The target is the YhcG N-terminal domain-containing protein from Pseudomonadota.

Target sequence: MTRKKSAVAGKRAALPAGYAGIHGGIVELLDSARQAAARSVNALMTASYWEIGRRIVEAEQKGRRRAGYGEQLMERLSADLTARFGRGFGVNNLESMRRFFLAYPQPEISQTVSGKLGNESPAEKSQTVSRKFDLSELAQAFTLPWSAYVRLLSVKDDHARQFYEVEALRGGWSVRHA

Starting minibinder sequence: MSKLEEIYIFAAIAAMSLAPGVDVTAAIIEPTEDQLTVYAEADGKNYKQVFDRDGDDFTPSPKNDGGDFEYVEELEEV

Folding the sequences together gives this model.
């Protein structure tokens, strides 16, 4: 019997049993994958901001004897990075990255006591450019969204800022509480 | 560093062209031999940016308004 076909199959292209469940599961999986990609992008963005800030601070330390060095550095970096990567590297954004590094110079998870990881620093604490962190390590140290760190930077009291950061990490709460 | 991590690093660099304090809520990253296309949802809006690939270098594509994210209606719009 060829499909009784046509009587049954042609009558109603009925969905297979459980189709709505399978379709819904696949849709949810794909949405979850897009959200996971976004979380990875956000973490690497934050890690990149920290690393850029670190390199700016180190360059400023090496050139601080020259008048206007820091301002000239920022303007030049902004122009060159914008030309290569597009907008988002304005001087104000670079200043935010610099402030982020200064506020969190030792990411606690990835930077343990500096003596263990910063052995490359020949004479000074852990400030040489020879100290490198993998961006994956930095992304794991800064697990809050970037918007949370931006709000934390507006908290002037260091103790309050650290308290809010610890609460956000432990509770997984919305960044709106910052 | 894996190729996937490198692609995500460039996607993160592209996301820096959005405003500070704006998180990405969904992303689609489409690498090819010649280009890297990044779609990002942020602040309820959808954006697209394209980089031309030259070996290990990615540079903003000239067709993408000088390297800025371009507003699009949907993340997967062709």
């Amino acid at each position: 019997m060829t499909r009784k076909k046509s009587a049954v199959a042609g009558k109603r292209a009925a969905l297979p049993a459980g189709y709505a469940g399978i379709h819904g599961g696949i849709v949810e999986l794909l949405d979850s994958a897009r959200q996971a990609a976004a979380r990875s992008v956000n973490a690497l963005m934050t890690a990149s901001y920290w690393e850029i800030g670190r390199r700016i601070v180190e360059a400023e330390q090496k050139g601080r004897r020259r008048a206007g060095y820091g301002e000239q550095l920022m303007e030049r970096l902004s122009a060159d990075l914008t030309a290569r990567f597009g907008r988002g590297f304005g001087v104000n954004n670079l200043e935010s990255m610099r402030r982020f590094f200064l506020a969190y110079p030792q990411p606690e998870i990835s930077q343990t006591v500096s003596g263990k990881l910063g052995n490359e620093s020949p004479a000074e604490k852990s400030q040489t450019v020879s100290r490198k962190f993998d961006l994956s390590e930095l992304a794991q140290a800064f697990t809050l969204p970037w918007s949370a760190y931006v709000r934390l930077l507006s908290v002037k009291d260091d103790h309050a800022r650290q308290f809010y950061e610890v609460e956000a990490l432990r509770g997984g709460w919305s960044v709106r509480h910052a | 560093m894996s190729k996937l991590e490198e692609i995500y690093i460039f996607a993160a660099i592209a996301a820096m062209s959005l405003a500070p304090g704006v998180d990405v809520t969904a992303a689609i990253i489409e690498p090819t031999e010649d280009q890297l296309t990044v779609y990002a949802e942020a602040d309820g809006k959808n954006y697209k940016q394209v980089f031309d690939r030259d070996g290990d270098d990615f540079t903003p594509s000239p067709k993408n308004d000088g390297g800025d994210f371009e507003y699009v209606e949907e993340l997967e719009e062709v």

All structures and binding outcomes described here are computed predictions, not measurements.

Introduced into the starting binder, A27V/D57N gives a predicted affinity that is compromised. Binder Ala27, in the first strand, lies against target Ala37 and Ala38 and shares a backbone hydrogen bond with Arg34, whereas binder Asp57, in the fourth strand, makes no lasting contact. The variant cannot be placed reliably on the target. A branched valine may crowd the close approach at position 27, but the two edits are not separated, and the starting design remains the baseline.

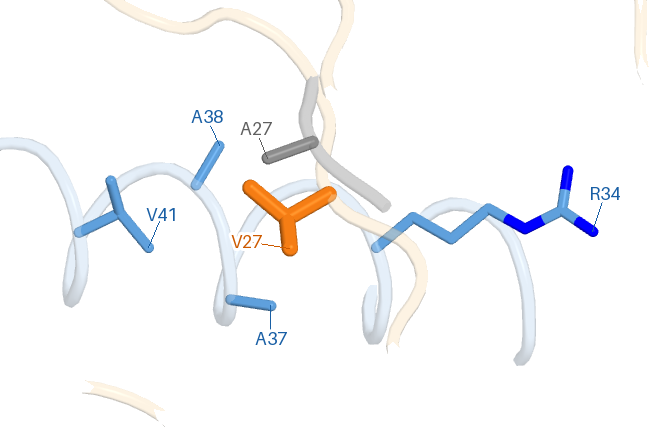
A27V beside target Arg34, Ala37, Ala38 and Val41, with the old side chain in gray, the new one in orange and target residues in blue. The close-ups each come from a single predicted structure, whose polar contacts are dashed; the description keeps to bonds found in a majority of the models.

The D68E variant shows essentially unchanged predicted binding to the target. Asp68, in a binder loop, rests against target Arg87 and forms a salt bridge with it. The longer glutamate keeps the charge but has no consistent partner, which suggests that this salt bridge contributes little. The edit is not retained.

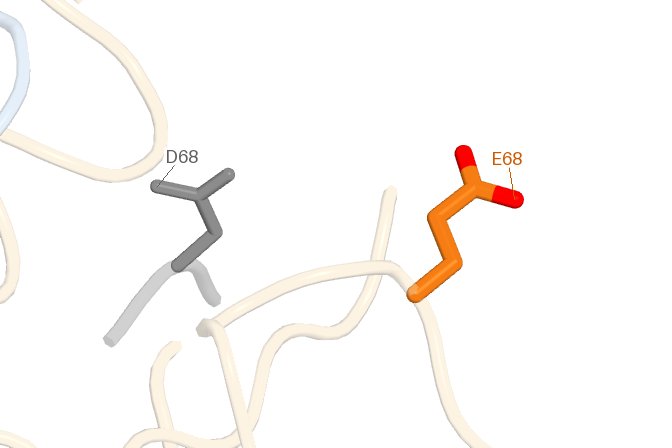
D68E, with the old binder laid onto the new pose and no target residue near enough to draw.

In the A26V variant, predicted recognition of the target is poorer. Ala26, in the binder's first strand, only grazes target Arg34 and Ala38, and with valine the model finds no dependable binding arrangement. Two extra methyl groups may be hard to accommodate where the strand passes the target helix, and alanine stays.

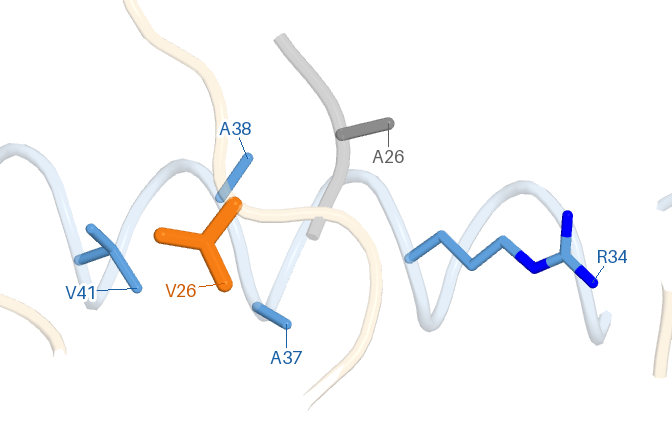
A26V laid onto the earlier design's pose, near target Arg34, Ala37, Ala38 and Val41.

Against the baseline, A19G/D23N likely wins on binding by a wide margin. Binder Asp23, in the first strand, hydrogen-bonds to the backbone of target Trp146 and Ser147 and to the Ser147 side chain; the neutral Asn23 bonds to target Asn42 instead. In the preceding binder loop, Ala19 has no regular contact, while Gly19 brushes target Gly88.

The binder also shifts. Its Ala11 and Val24 gain contact with target Val41, and its Val22 with Met45. It gives up the contacts of Tyr8 with target Leu44 and Ser17 with target Arg87, along with the backbone bond from Ala27 to target Arg34. A more flexible loop and a new polar partner may together seat the binder better on the hydrophobic face of the target helix, although neither edit can be credited alone. This variant becomes the baseline.

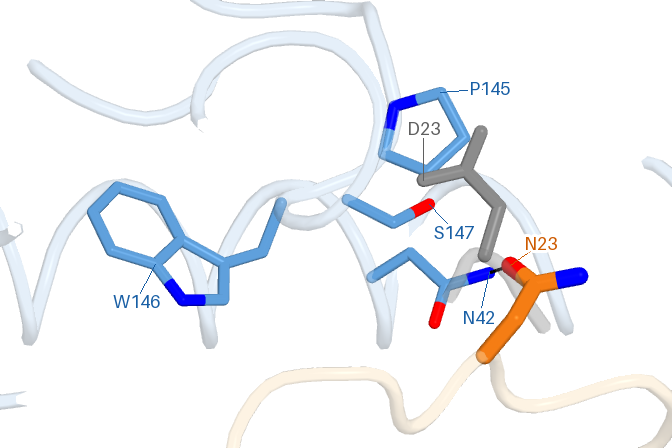
D23N with target Asn42, Pro145, Trp146 and Ser147.

Introduced into this baseline, Y8E/A26E gives a predicted affinity that is severely compromised. Tyr8, in the binder's first helix, covers target Ala37, Ser40 and Val41, and binder Ala26 lightly touches target Ala38. No convincing complex emerges with the two glutamates. Both bring charge to largely nonpolar surface, a plausible cost that this variant cannot apportion between them.

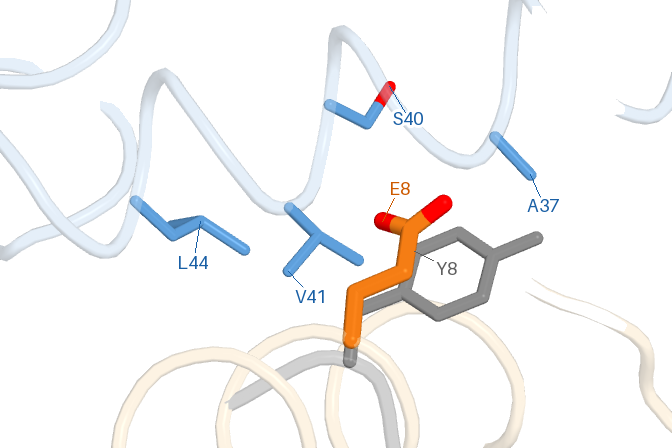
Y8E with target Ala37, Ser40, Val41 and Leu44.

The Y8E/I9L variant shows reduced predicted binding to the target. Of the three target residues covered by binder Tyr8, Glu8 keeps only Val41. Next to it in the helix, Leu9 contacts target Leu44 and Leu135 just as Ile9 does. The visible loss is therefore at position 8, although the contacts alone do not establish what each edit contributes. The pair is not adopted.

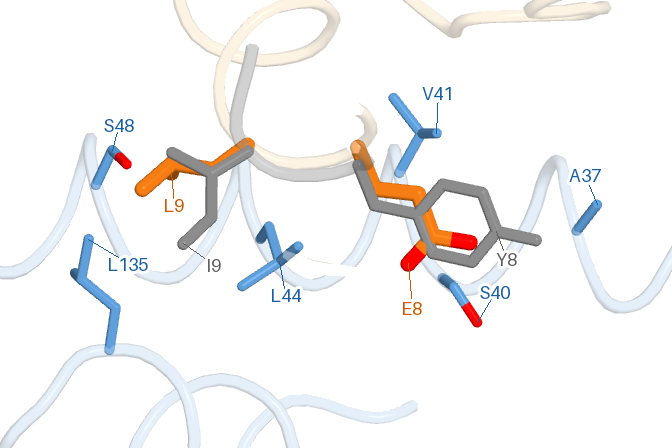
Y8E and I9L with target Ala37, Ser40, Val41, Leu44, Ser48 and Leu135.

In the V24I variant, predicted recognition of the target is far poorer. Val24, in the binder's first strand, sits against target Ala38 and Val41 while its backbone hydrogen-bonds to Asn42. Isoleucine adds just one carbon, yet the binding mode becomes uncertain. The site appears closely fitted to valine, and extra bulk may push the strand away from its hydrogen-bonding partner.

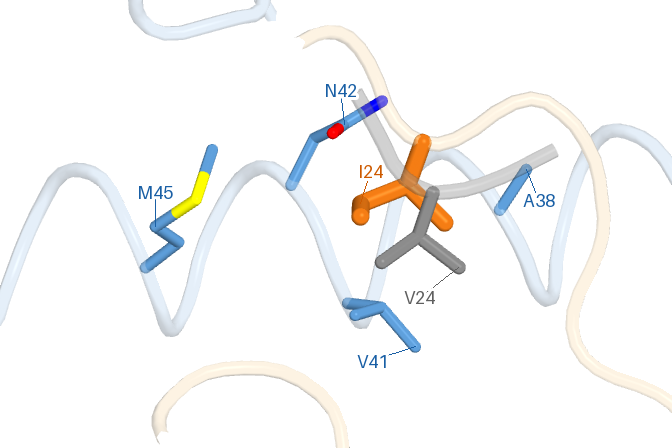
V24I with target Ala38, Val41, Asn42 and Met45.

Against the baseline, I28V likely loses heavily on binding. Ile28, further along the same binder strand, makes only marginal contact with target Arg34, but shortening it leaves the model without a reliable placement. So small a contact does not explain the loss. Isoleucine may instead support the binder's own fold.

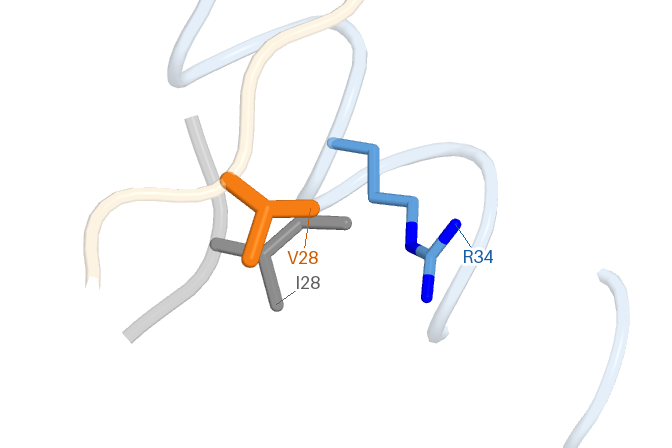
I28V beside target Arg34.

Introduced into the binder alone, Y8E gives a predicted affinity that is severely compromised. The ring that spans target Ala37, Ser40 and Val41 is replaced by a smaller, charged side chain, and no well-defined complex results. This edit is thus sufficient for a large loss, probably because a carboxylate is costly to bury and covers the patch poorly. The milder loss with Y8E/I9L suggests that the second edit offsets part of the damage.

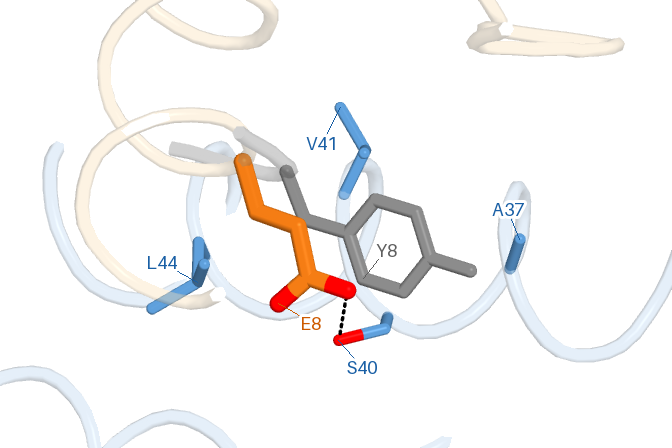
Y8E as a single edit, with target Ala37, Ser40, Val41 and Leu44.

The L4E variant shows reduced predicted binding to the target. Position 4 lies early in the binder's first helix, and neither leucine nor glutamate engages the target persistently. The contacts offer no explanation, though an effect on the helix's own packing or charge is possible. Leucine is kept.

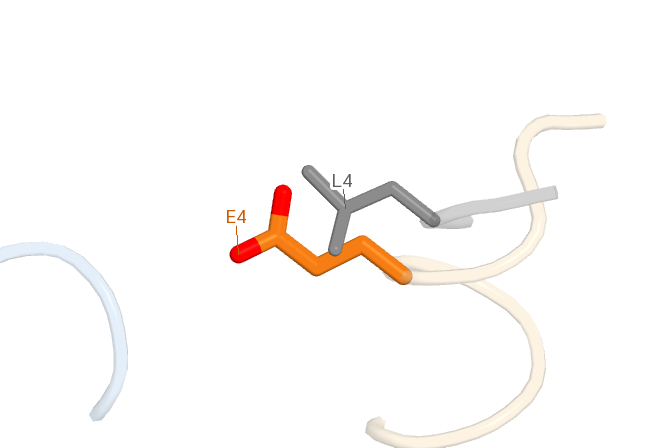
L4E, with no target residue close enough to be shown.

In the E5T variant, predicted recognition of the target is much poorer. Glu5, in the binder's first helix, just reaches target Leu44 and Ser136, while the shorter threonine holds no contact. The binder moves: its Phe10, Ile13 and Ser17 pick up target Phe85, Phe89 and Arg87, respectively, but its Ala11 and Val24 lose Val41. Threonine, which suits helices less well than glutamate, may unsettle this end of the interface, and the new contacts evidently do not compensate.

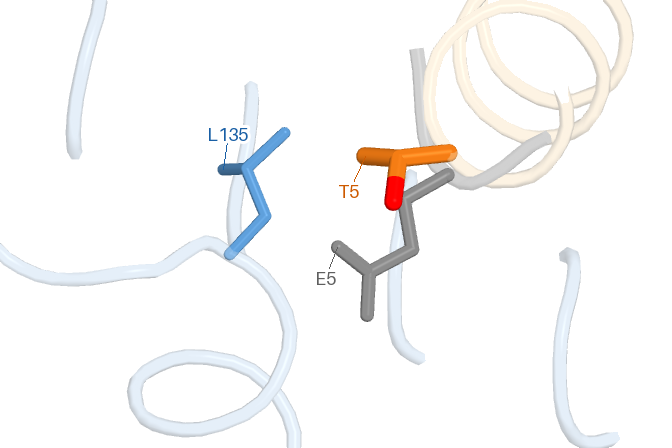
E5T near target Leu135, with the old binder laid onto the new pose.

Against the baseline, I9L likely wins on binding. Both side chains reach from the binder's first helix to target Leu44 and Leu135, so the gain involves no new partner. Leucine branches further from the backbone and favors helices more than isoleucine, which may improve the fit or steady the helix. The result agrees with the partial offset seen alongside Y8E, and I9L joins A19G/D23N in the baseline.

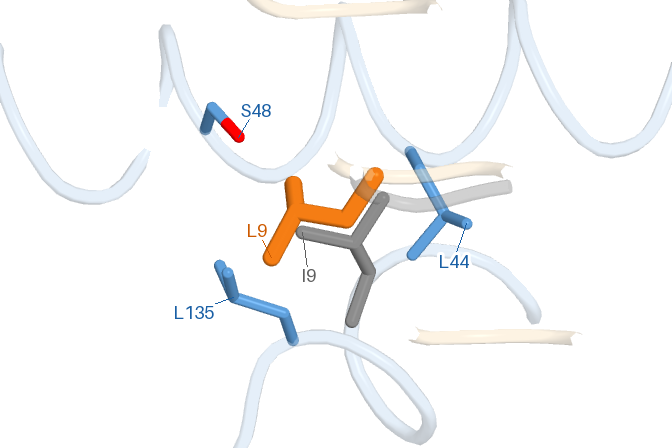
I9L with target Leu44, Ser48 and Leu135.

Introduced into the updated baseline, A12I gives a predicted affinity that is severely compromised. The methyl group of binder Ala12 nestles among target Val41, Leu44 and Met45, where the two helices meet. With isoleucine, the model cannot settle on a bound position. Although the surroundings are hydrophobic, they seem to leave no room for a large, branched side chain.

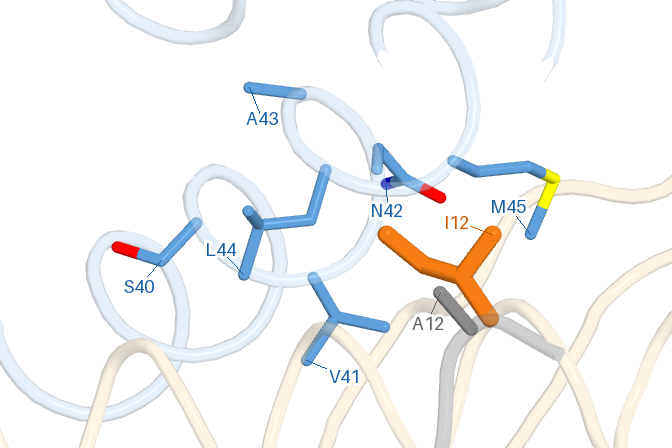
A12I laid onto the earlier design's pose, with target Ser40, Val41, Asn42, Ala43, Leu44 and Met45.

The M16Y variant shows greatly reduced predicted binding to the target. Met16, late in the binder's first helix, contacts target Met45, Tyr49 and Phe89. Tyrosine keeps all three and adds a hydrogen bond to target Ser48, so the contacts do not account for the loss. One inference is that flexible methionine conforms to this pocket, whereas a rigid ring with a polar tip fits only at a cost.

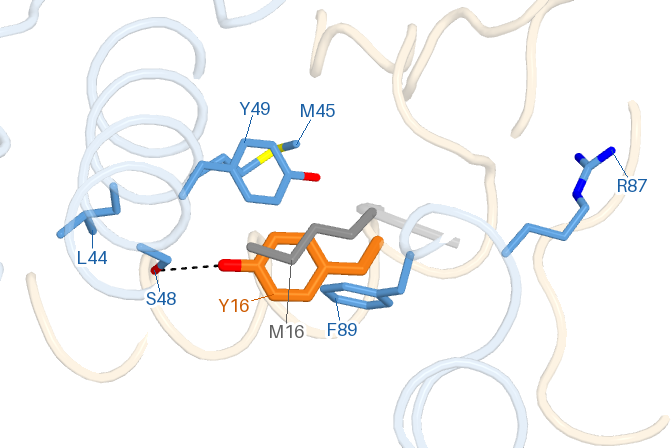
M16Y with target Leu44, Met45, Ser48, Tyr49, Arg87 and Phe89.

In the Y8L/N23E variant, predicted recognition of the target is poorer. Binder Leu8 retains target Val41 but loses Ala37 and Ser40. Binder Glu23 abandons the hydrogen bond to target Asn42 and rests on Pro145, while binder Met1 gains contact with target Leu135. Either the reduced coverage at position 8 or the lost bond at position 23 could be responsible, and neither edit is kept.

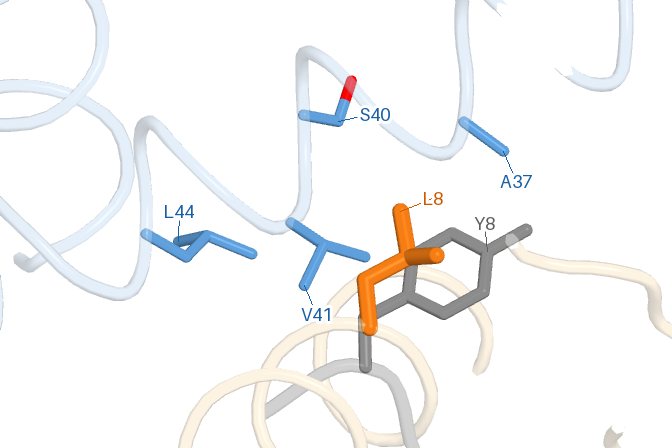
Y8L with target Ala37, Ser40, Val41 and Leu44.

Against the baseline, P20A likely loses on binding by a large margin. Pro20, in the loop between the binder's first helix and first strand, lies against target Asn93, which alanine scarcely reaches. Binder Ser17 and Asn23 gain contacts with target Arg87 and Pro145, and binder Ala27 recovers its backbone bond to target Arg34. However, binder Tyr8 and Ala11 lose target Val41, and binder Leu9 loses target Leu44. The proline ring may hold the turn in a shape that keeps the helix seated.

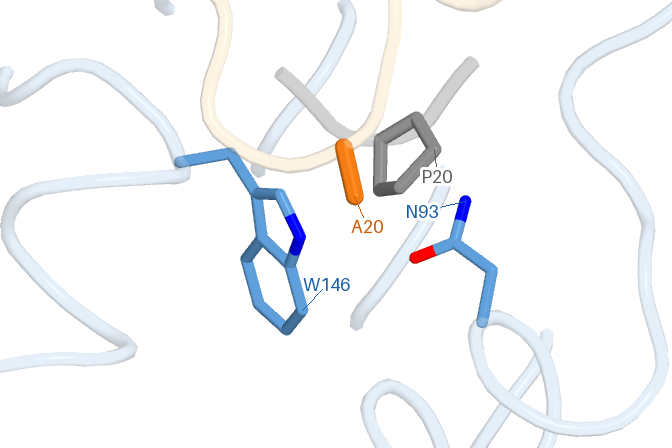
P20A with target Asn93 and Trp146.

Introduced into the binder, E76P gives a predicted affinity that is improved. Glu76, in a loop near the binder's C-terminus, forms a salt bridge with target Arg34 in the starting design but has no stable partner in the baseline. Pro76 touches Arg34 lightly, and elsewhere binder Ser17 gains a backbone hydrogen bond with target Arg87. Proline may help by restraining the tail, though the link to that distant bond is unclear. The edit is carried forward.

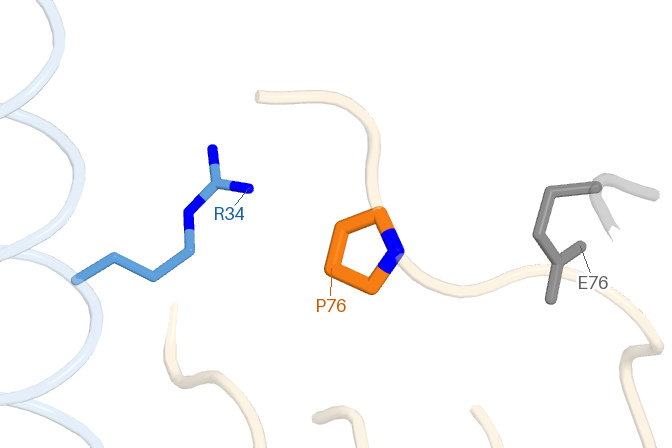
E76P beside target Arg34, with the old binder laid onto the new pose.

The best design overall is I9L/A19G/D23N/E76P. It has a confidently modelled interface and is predicted to bind far better than the starting design.

Final sequence: MSKLEEIYLFAAIAAMSLGPGVNVTAAIIEPTEDQLTVYAEADGKNYKQVFDRDGDDFTPSPKNDGGDFEYVEELPEV

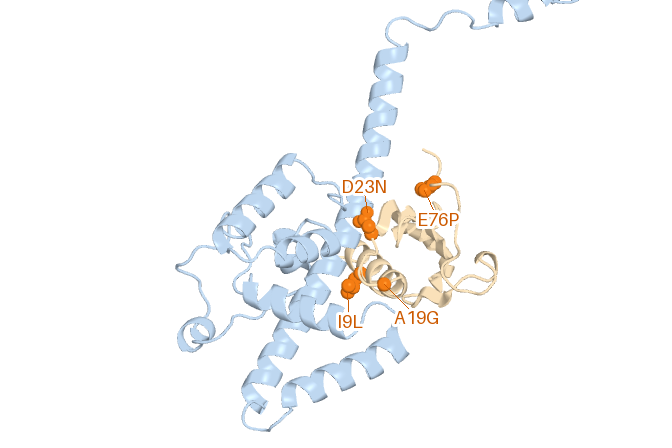
The final complex, with the target in pale blue, the binder in pale orange and side chains that differ from the start as orange spheres.

For this target, the predictions favor a binder helix and strand fitted closely around target Val41, Leu44 and Met45. In the binder helix, they favor a broad tyrosine at position 8 over target Ala37, Ser40 and Val41, leucine at 9 against Leu44 and Leu135, a small alanine at 12, and flexible methionine at 16 among Met45, Tyr49 and Phe89. At the edges, binder Glu5 hydrogen-bonds to target Ser136, and binder Ile13, which is not varied, meets target Phe85.

Beyond the helix, the preferred binder has proline at 20 against target Asn93 and valine at 24 against target Val41. Gly19 and Asn23 are favored as a pair, with target Asn42 bonded to both binder Asn23 and the backbone of binder Val24. Proline is preferred at 76, near target Arg34, and the starting salt bridges to Arg34 and Arg87 appear dispensable.

The predictions disfavor added bulk at binder positions 12, 24 and 26, charge at 8, tyrosine at 16, threonine at 5 and loss of Pro20. They also favor keeping binder Leu4 and Ile28, even though these make little or no contact with the target.